# Side-chain replacements in an antibody Fv modelled against elongation factor 1-beta

The surface covered by the binder lay mainly on the β-strands of elongation factor 1-beta from Nitrososphaerota and included both ends of the modelled chain.

Target sequence: MAKVLMLIRVMPSDETVDLDGLVDKISKGLPEGIELRESKREPIAFGAESLLMAFTMPDEEGHAYALEEYLRSFPEIQEFVTEFVTRI

Starting Fv: VH: QVQLVESGGGLVKPGGSLRLSCAASGFTIGEYTMNWVRQAPGKGLEWVGRIDYDKDGPTTDHAAPVKGRFAISRDDSENTLYLQMNSLKTEDTAVYYCTTNLFEFPGSMLQLNSVWGQGTMVTVSS VL: DIQMTQSPSSLSASVGDRVTITCRAGQSIGKRLNWYQQKPGKAPKLLIYAAKNLSSGVPSRFSGSGSGTDFTLTISSLQREDFATYYCQQNRGLDSFGGGTKVEIK

Predicted starting complex, target first:
Amino acid sequence: MAKVLMLIRVMPSDETVDLDGLVDKISKGLPEGIELRESKREPIAFGAESLLMAFTMPDEEGHAYALEEYLRSFPEIQEFVTEFVTRI
Amino acid sequence: QVQLVESGGGLVKPGGSLRLSCAASGFTIGEYTMNWVRQAPGKGLEWVGRIDYDKDGPTTDHAAPVKGRFAISRDDSENTLYLQMNSLKTEDTAVYYCTTNLFEFPGSMLQLNSVWGQGTMVTVSS
Amino acid sequence: DIQMTQSPSSLSASVGDRVTITCRAGQSIGKRLNWYQQKPGKAPKLLIYAAKNLSSGVPSRFSGSGSGTDFTLTISSLQREDFATYYCQQNRGLDSFGGGTKVEIK
């Protein structure tokens, strides 16, 4: 089955969000077929950080939408942006 | 050190069979989509097929010219990719490469790097 | 299968020149396009993935652009080590490569 890597930048709702805890929560509840392959904190300004998260999933309609809807369910997430999608 | 090494090429008659191996080191092939790509002498690159990384029954895809004649498999315990080539034709003569694109966060952004073997030559002639 | 038309098939250029290579897909592939470089006797090397993202260690003089059916690889100032054959590859469906562009020293 063809697979894609989807790189998503996640912006926390405020500077007090436990980013390690958020990664753990996201990882444990992922929709079927979606894997979190890696994540990394990235400084953005004045002590604020974002998460870069590399997800993999089948290259089929619905998986990206399911992931985006899943991420929208987290109050700890202010916004997220897809940086790119690439076949792997 | 990340490396792919192909082996098993050689001279074979039309209609014959050959199995190529691709030994990987420095990464786990069962975590990545693995590809076979071939290049006939003096010609361009031609994708042959791939095997995905699903743990339970990975799927394969093949280019039309080889579909039904070639089969891709892997042995995760040996970290080795295989290409079984049956019903070989003279137009299958090429250098065969195994390849993948690894991904990681080496800096502030995810990057892909290609890994290719050195290639193994398959010659199909009477 | 998605046909990839790459042009030109060859070109001659001097060090310092700006080089542009194009690929056209027979149907929309979004940004599912890679560029590879191959030197004689060597395996190919990934330069650009997802139309515009540089692979690790690729110099910034390389850039990619495009979406849908038309894609461009640009080398802003050709260096001696850039004389090679370049291939595009679509991976929307079953993969396929363009025919290649040989960049030769003038």

Structures and binding outcomes alike came from computation, not measurement. Each design was compared with the best so far, termed the reference. Numbering is sequential along each chain, and binder residues are marked VH or VL.

## VH F105Y and VL G93E

This design was predicted to be a far worse binder than the reference. VH F105 had packed against target L7, L52 and residues 38–40. Tyrosine hydrogen-bonded to E38 but left both leucines, perhaps because its hydroxyl suited them poorly. VL E93 also lost glycine's backbone bond to target R87.

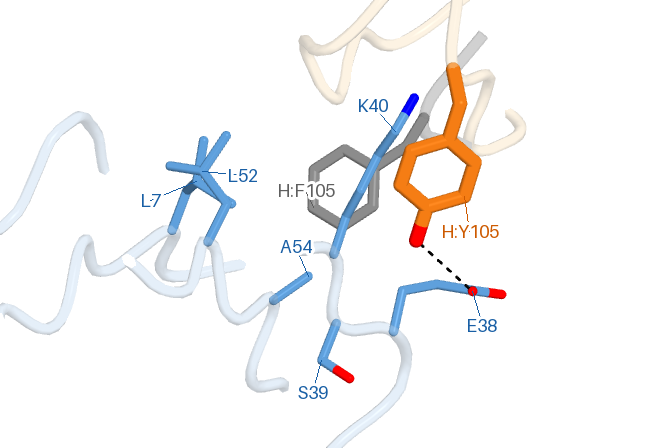
VH F105Y near target L7, E38, K40 and L52, with the old side chain gray, the new one orange and target residues blue. The close-ups each come from a single predicted structure, whose polar contacts are dashed; the text counts only contacts that most of the models share.

## VH L110Q and VL Y49D/R92Q

These replacements loosened the modelled hold on the target. Polar VH Q110 gave up leucine's packing on target L5, L7 and F84. VL D49 traded aromatic packing for a hydrogen bond to target T86, VL Q92 lost a backbone bond to target R87, and the pose shifted.

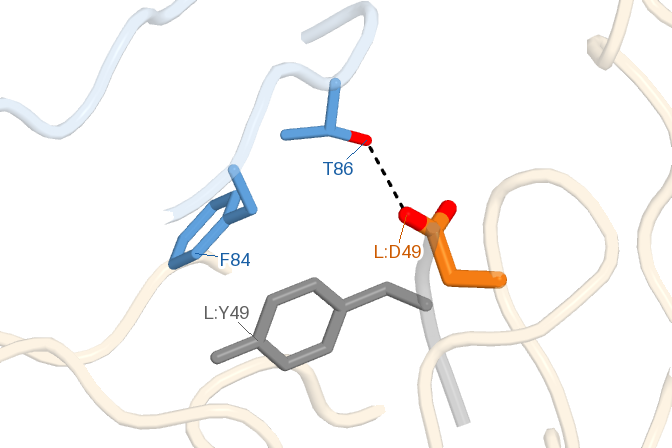
VL Y49D beside target F84 and T86.

## VH R50Y/Y53H

The predicted effect on binding was negligible. VH Y50 removed a positive charge near target R87 and packed on M1 and A2. VH H53 still lay against target K3 but hydrogen-bonded to R37 instead of T56. The reference was retained.

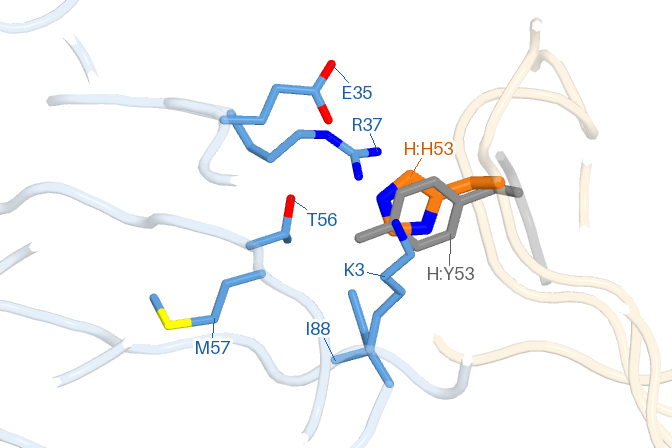
VH Y53H among target K3, R37 and T56.

## VH T59A/S108Y/L110V

Binding was expected to be weaker than the reference's. VH A59 lost threonine's hydrogen bond to the target M1 backbone, and the shorter VH V110 reached target L7 but not L5 or F84. New packing by VH Y108 on target R41, E42 and P43 apparently did not compensate.

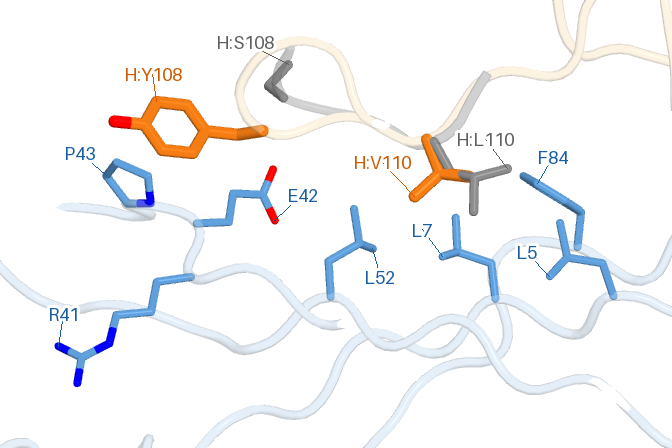
VH L110V and S108Y with target L5, L7, F84 and R41–P43.

## VH F105I and VL Y49D

Computed affinity fell behind the reference. VH I105 preserved most of phenylalanine's contacts, whereas VL D49 again exchanged packing on target F84 and T86 for a hydrogen bond. Losing either aromatic ring could have been responsible.

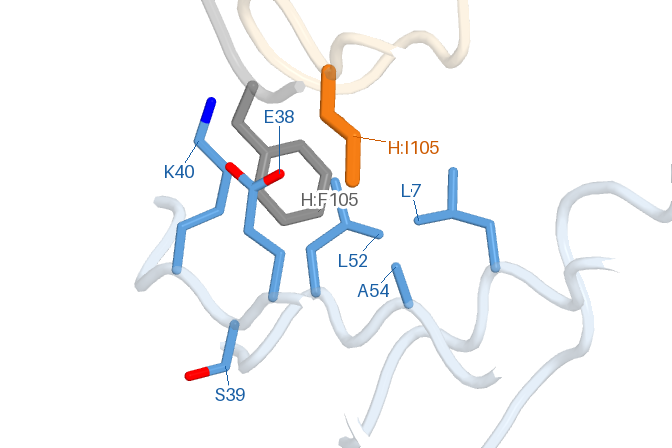
VH F105I near target L7, E38, K40 and L52.

## VH T59W

This variant was predicted to bind less avidly. Tryptophan packed on target M1, but the bonds from VH T59 and D52 to the M1 backbone disappeared. A small hydroxyl side chain seemed to suit this terminus better than a bulky ring.

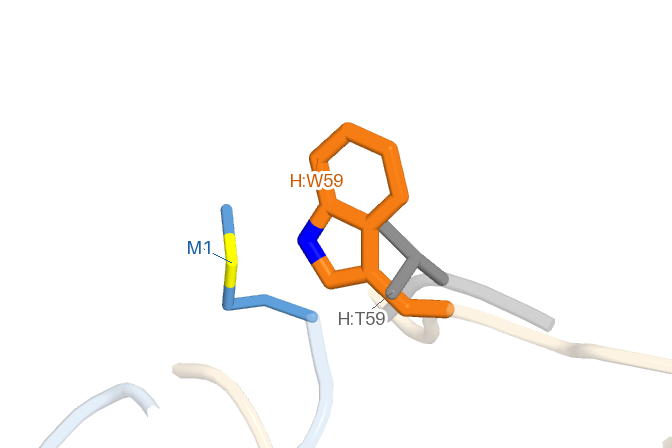
VH T59W beside target M1.

## VL R32K

The model rated this a worse binder than the reference. Lysine kept the salt bridge to target D59 and packed on R87, but VL G93 lost its backbone bond to R87, suggesting that charge alone did not reproduce arginine's fit.

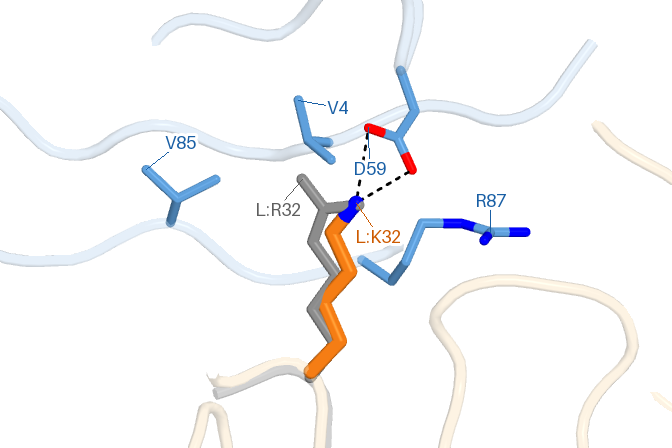
VL R32K with target D59 and R87.

## VL L94D

This replacement tightened the predicted hold and was carried forward. Leucine had made no consistent contact, and aspartate only grazed target R87, though a negative charge near that arginine plausibly helped. VH D52 and Y53 also gained hydrogen bonds to target A2 and R37, respectively.

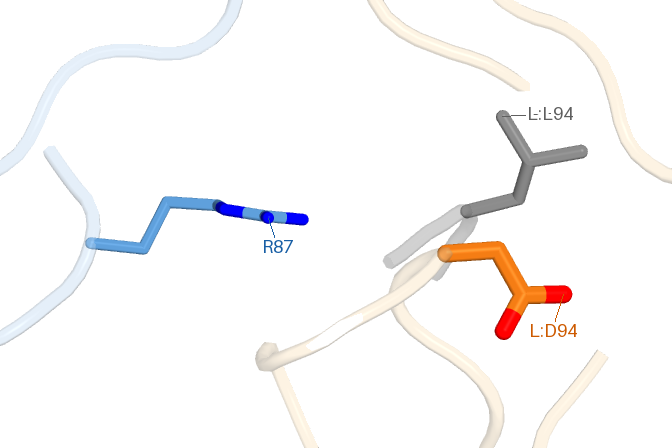
VL L94D near target R87.

## VL N91D

The computed effect was essentially neutral, and the reference stood. Aspartate added hydrogen bonds to target T86 and the R87 backbone. Losses elsewhere, including the salt bridge from VH D54 to target K3, may have offset them.

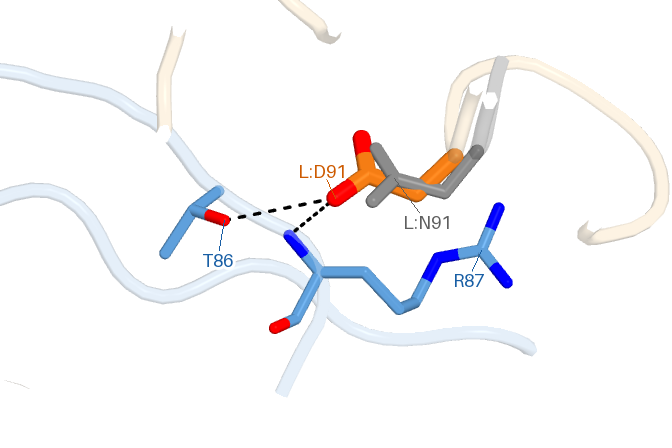
VL N91D beside target T86 and R87.

## VH R50A/Y53F and VL D94P

Weaker binding was expected of this design. VH A50 made no stable contact, and VH F53 packed on target K3, T56 and I88 but lacked the hydroxyl to bond with R37. VL P94 removed the recently acquired charge near target R87.

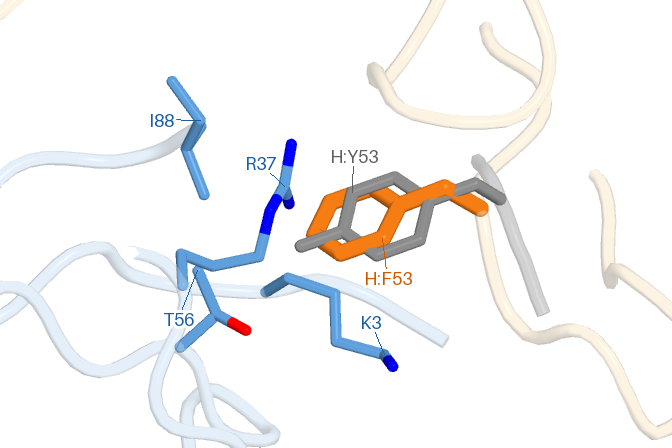
VH Y53F among target K3, R37, T56 and I88.

## VH G107M and VL Y49H/R92Y

Predicted affinity came out behind the reference. VH M107 kept the backbone bond to target K40, and VL H49 retained packing on target F84 while bonding to T86. The evident loss, and a possible cause, was the backbone bond from VL position 92 to target R87.

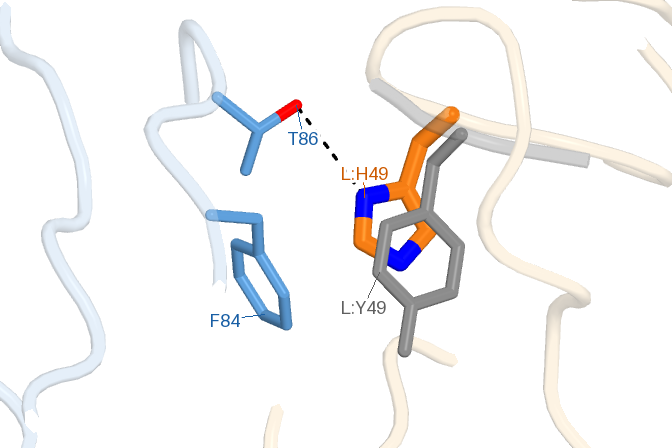
VL Y49H beside target F84 and T86.

## VL N53Y/N91H

In the model, this variant bound less avidly. VL Y53 still packed on target F84 and added a bond to the E83 backbone, while VL H91 gained contacts with target T86 and R87. These gains left the decline unexplained.

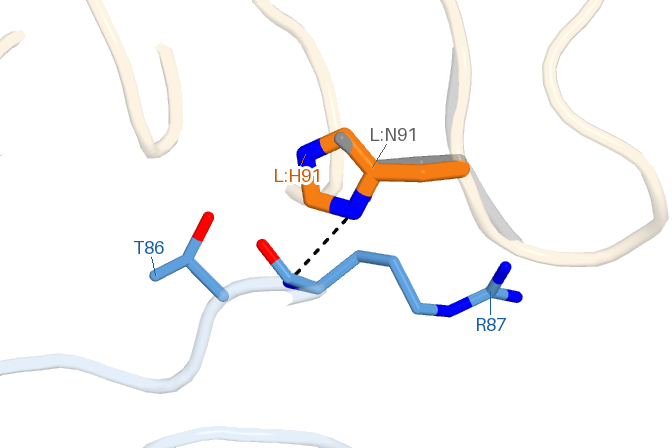
VL N91H beside target T86 and R87.

## VH N101K/S108T and VL N91D

This design was predicted to be a better binder and became the reference. VH K101 bonded to the target R87 backbone, where asparagine had made no lasting contact, and VL D91 also added a bond there. VH T108 packed on target E42 as serine had. Since N91D alone had been neutral, the gain probably required at least one VH replacement.

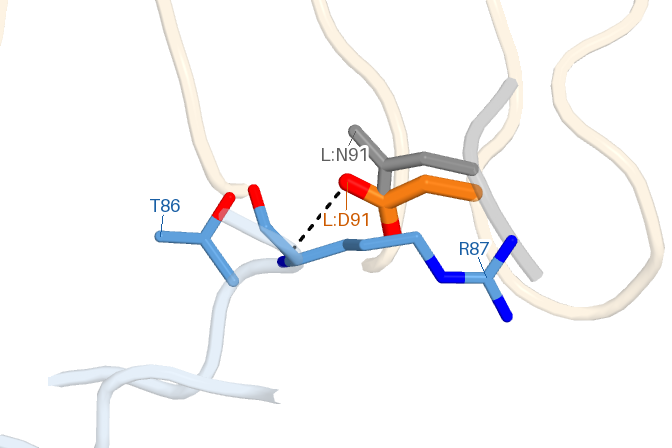
VL N91D with target T86 and R87.

## VL D91H

Histidine loosened the computed hold. It still packed on target R87, but both VL position 91 and VH K101 lost a bond to that residue's backbone. The aspartate may therefore have helped to position the lysine.

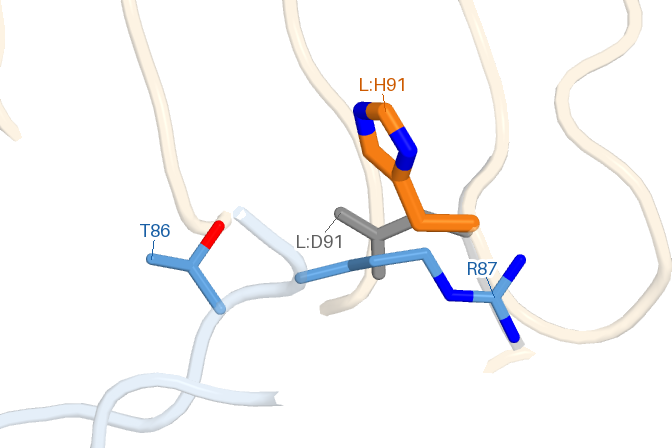
VL D91H beside target T86 and R87.

## VH Y32R and VL N53I/D91F

The predicted effect was strongly unfavorable. VH R32 brought a like charge close to target R37, while VL I53 packed on target F84. VL F91 packed on target T86 and R87 but lacked aspartate's side-chain hydrogen bond, and VH K101 again lost its bond to R87.

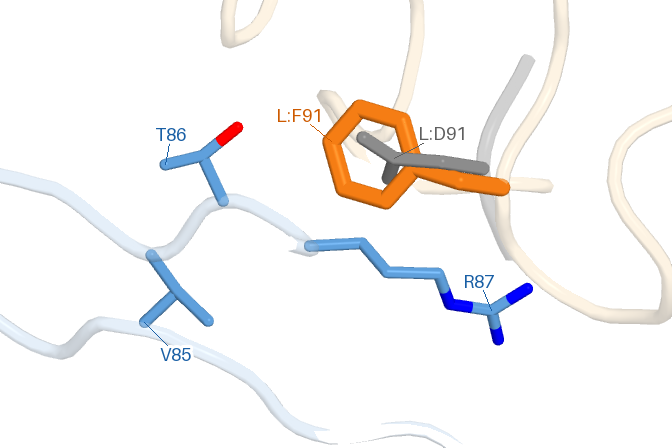
VL D91F near target V85, T86 and R87.

## VH T59I/L110F and VL D94W

Binding was expected to be weaker. VH F110 preserved packing on target L5, L7 and F84. However, VH I59 lost the hydrogen bond to target M1, and VL W94 lost both aspartate's charge and the backbone bond it had by then formed with target R87.

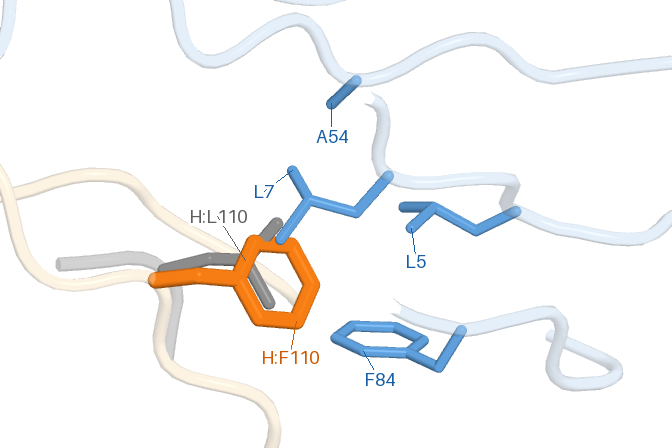
VH L110F among target L5, L7 and F84.

## VH E31K

Modelled affinity came out about even, leaving the reference unchanged. Glutamate had only brushed target R37 at this stage and lysine made no persistent contact, which probably explained why the charge reversal was tolerated.

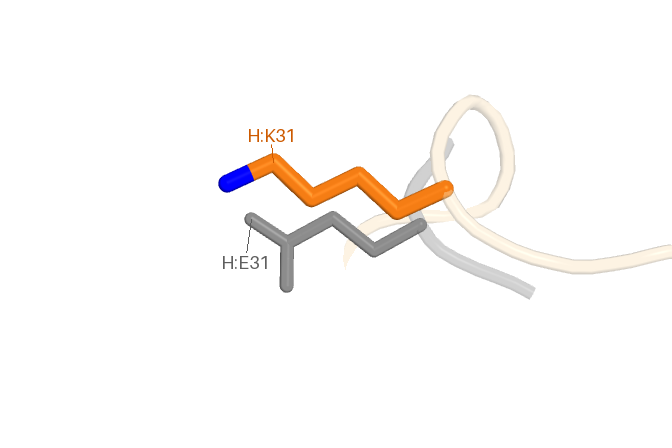
VH E31K, with no target residue close enough to be drawn.

## VH I29F/P106V

This variant was predicted to bind more avidly and was adopted. Neither position held a steady target contact before or after, so the effect was presumably indirect, perhaps through loop shape. VH E31 gained a salt bridge and a backbone bond to target R37.

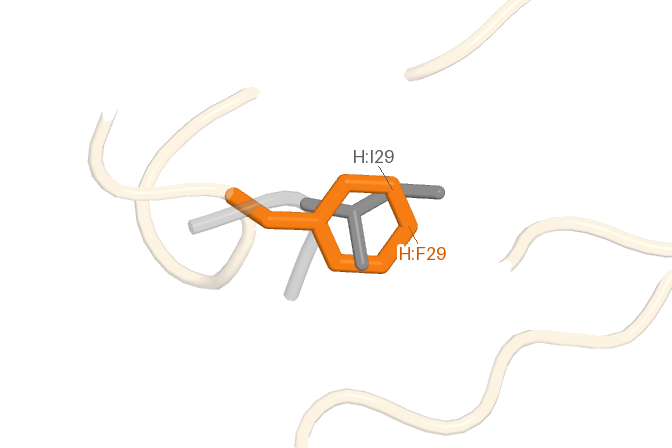
VH I29F, with no target residue near enough to be drawn.

## The resulting Fv and the preferences of the target

The best design carried VH I29F/N101K/P106V/S108T and VL N91D/L94D. It was predicted to bind far better than the starting Fv, with a confidently modelled interface.

Final Fv: VH: QVQLVESGGGLVKPGGSLRLSCAASGFTFGEYTMNWVRQAPGKGLEWVGRIDYDKDGPTTDHAAPVKGRFAISRDDSENTLYLQMNSLKTEDTAVYYCTTKLFEFVGTMLQLNSVWGQGTMVTVSS VL: DIQMTQSPSSLSASVGDRVTITCRAGQSIGKRLNWYQQKPGKAPKLLIYAAKNLSSGVPSRFSGSGSGTDFTLTISSLQREDFATYYCQQDRGDDSFGGGTKVEIK

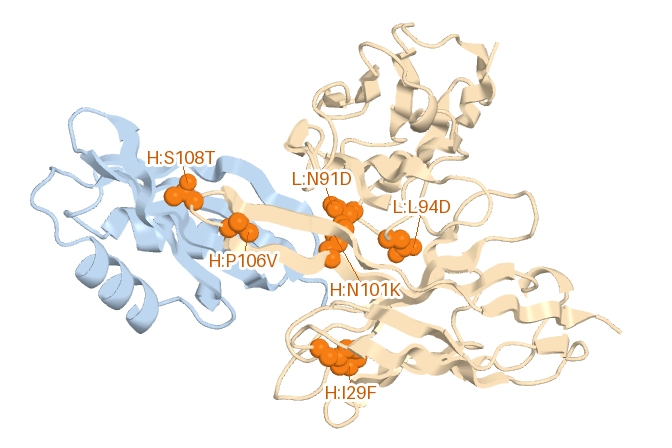
The whole final complex, with the target pale blue, the binder pale orange and side chains that differ from the start as orange spheres.

The predictions favored a polar network around target R87: aspartate at VL 91 with lysine at VH 101, backbone bonds from VL R92 and G93, and nearby acidic residues at VL 94 and 95, the latter forming a salt bridge. VL R32 and R92 paired with target D59 and E61, respectively, and VH E31 with target R37.

On the strands, the models favored nonpolar and aromatic packing from VH F103, F105 and L110 and VL Y49, which together covered target L5, L7, L52 and F84, although these positions were never varied alone. At target M1, they favored the small hydrogen-bonding side chains of VH D52 and T59.

The clearest replacements to avoid were tryptophan at VH 59, lysine at VL 32 and histidine at VL 91, each of which alone weakened predicted binding. Designs that traded hydrophobic packing on the strands for polar groups also fared worse.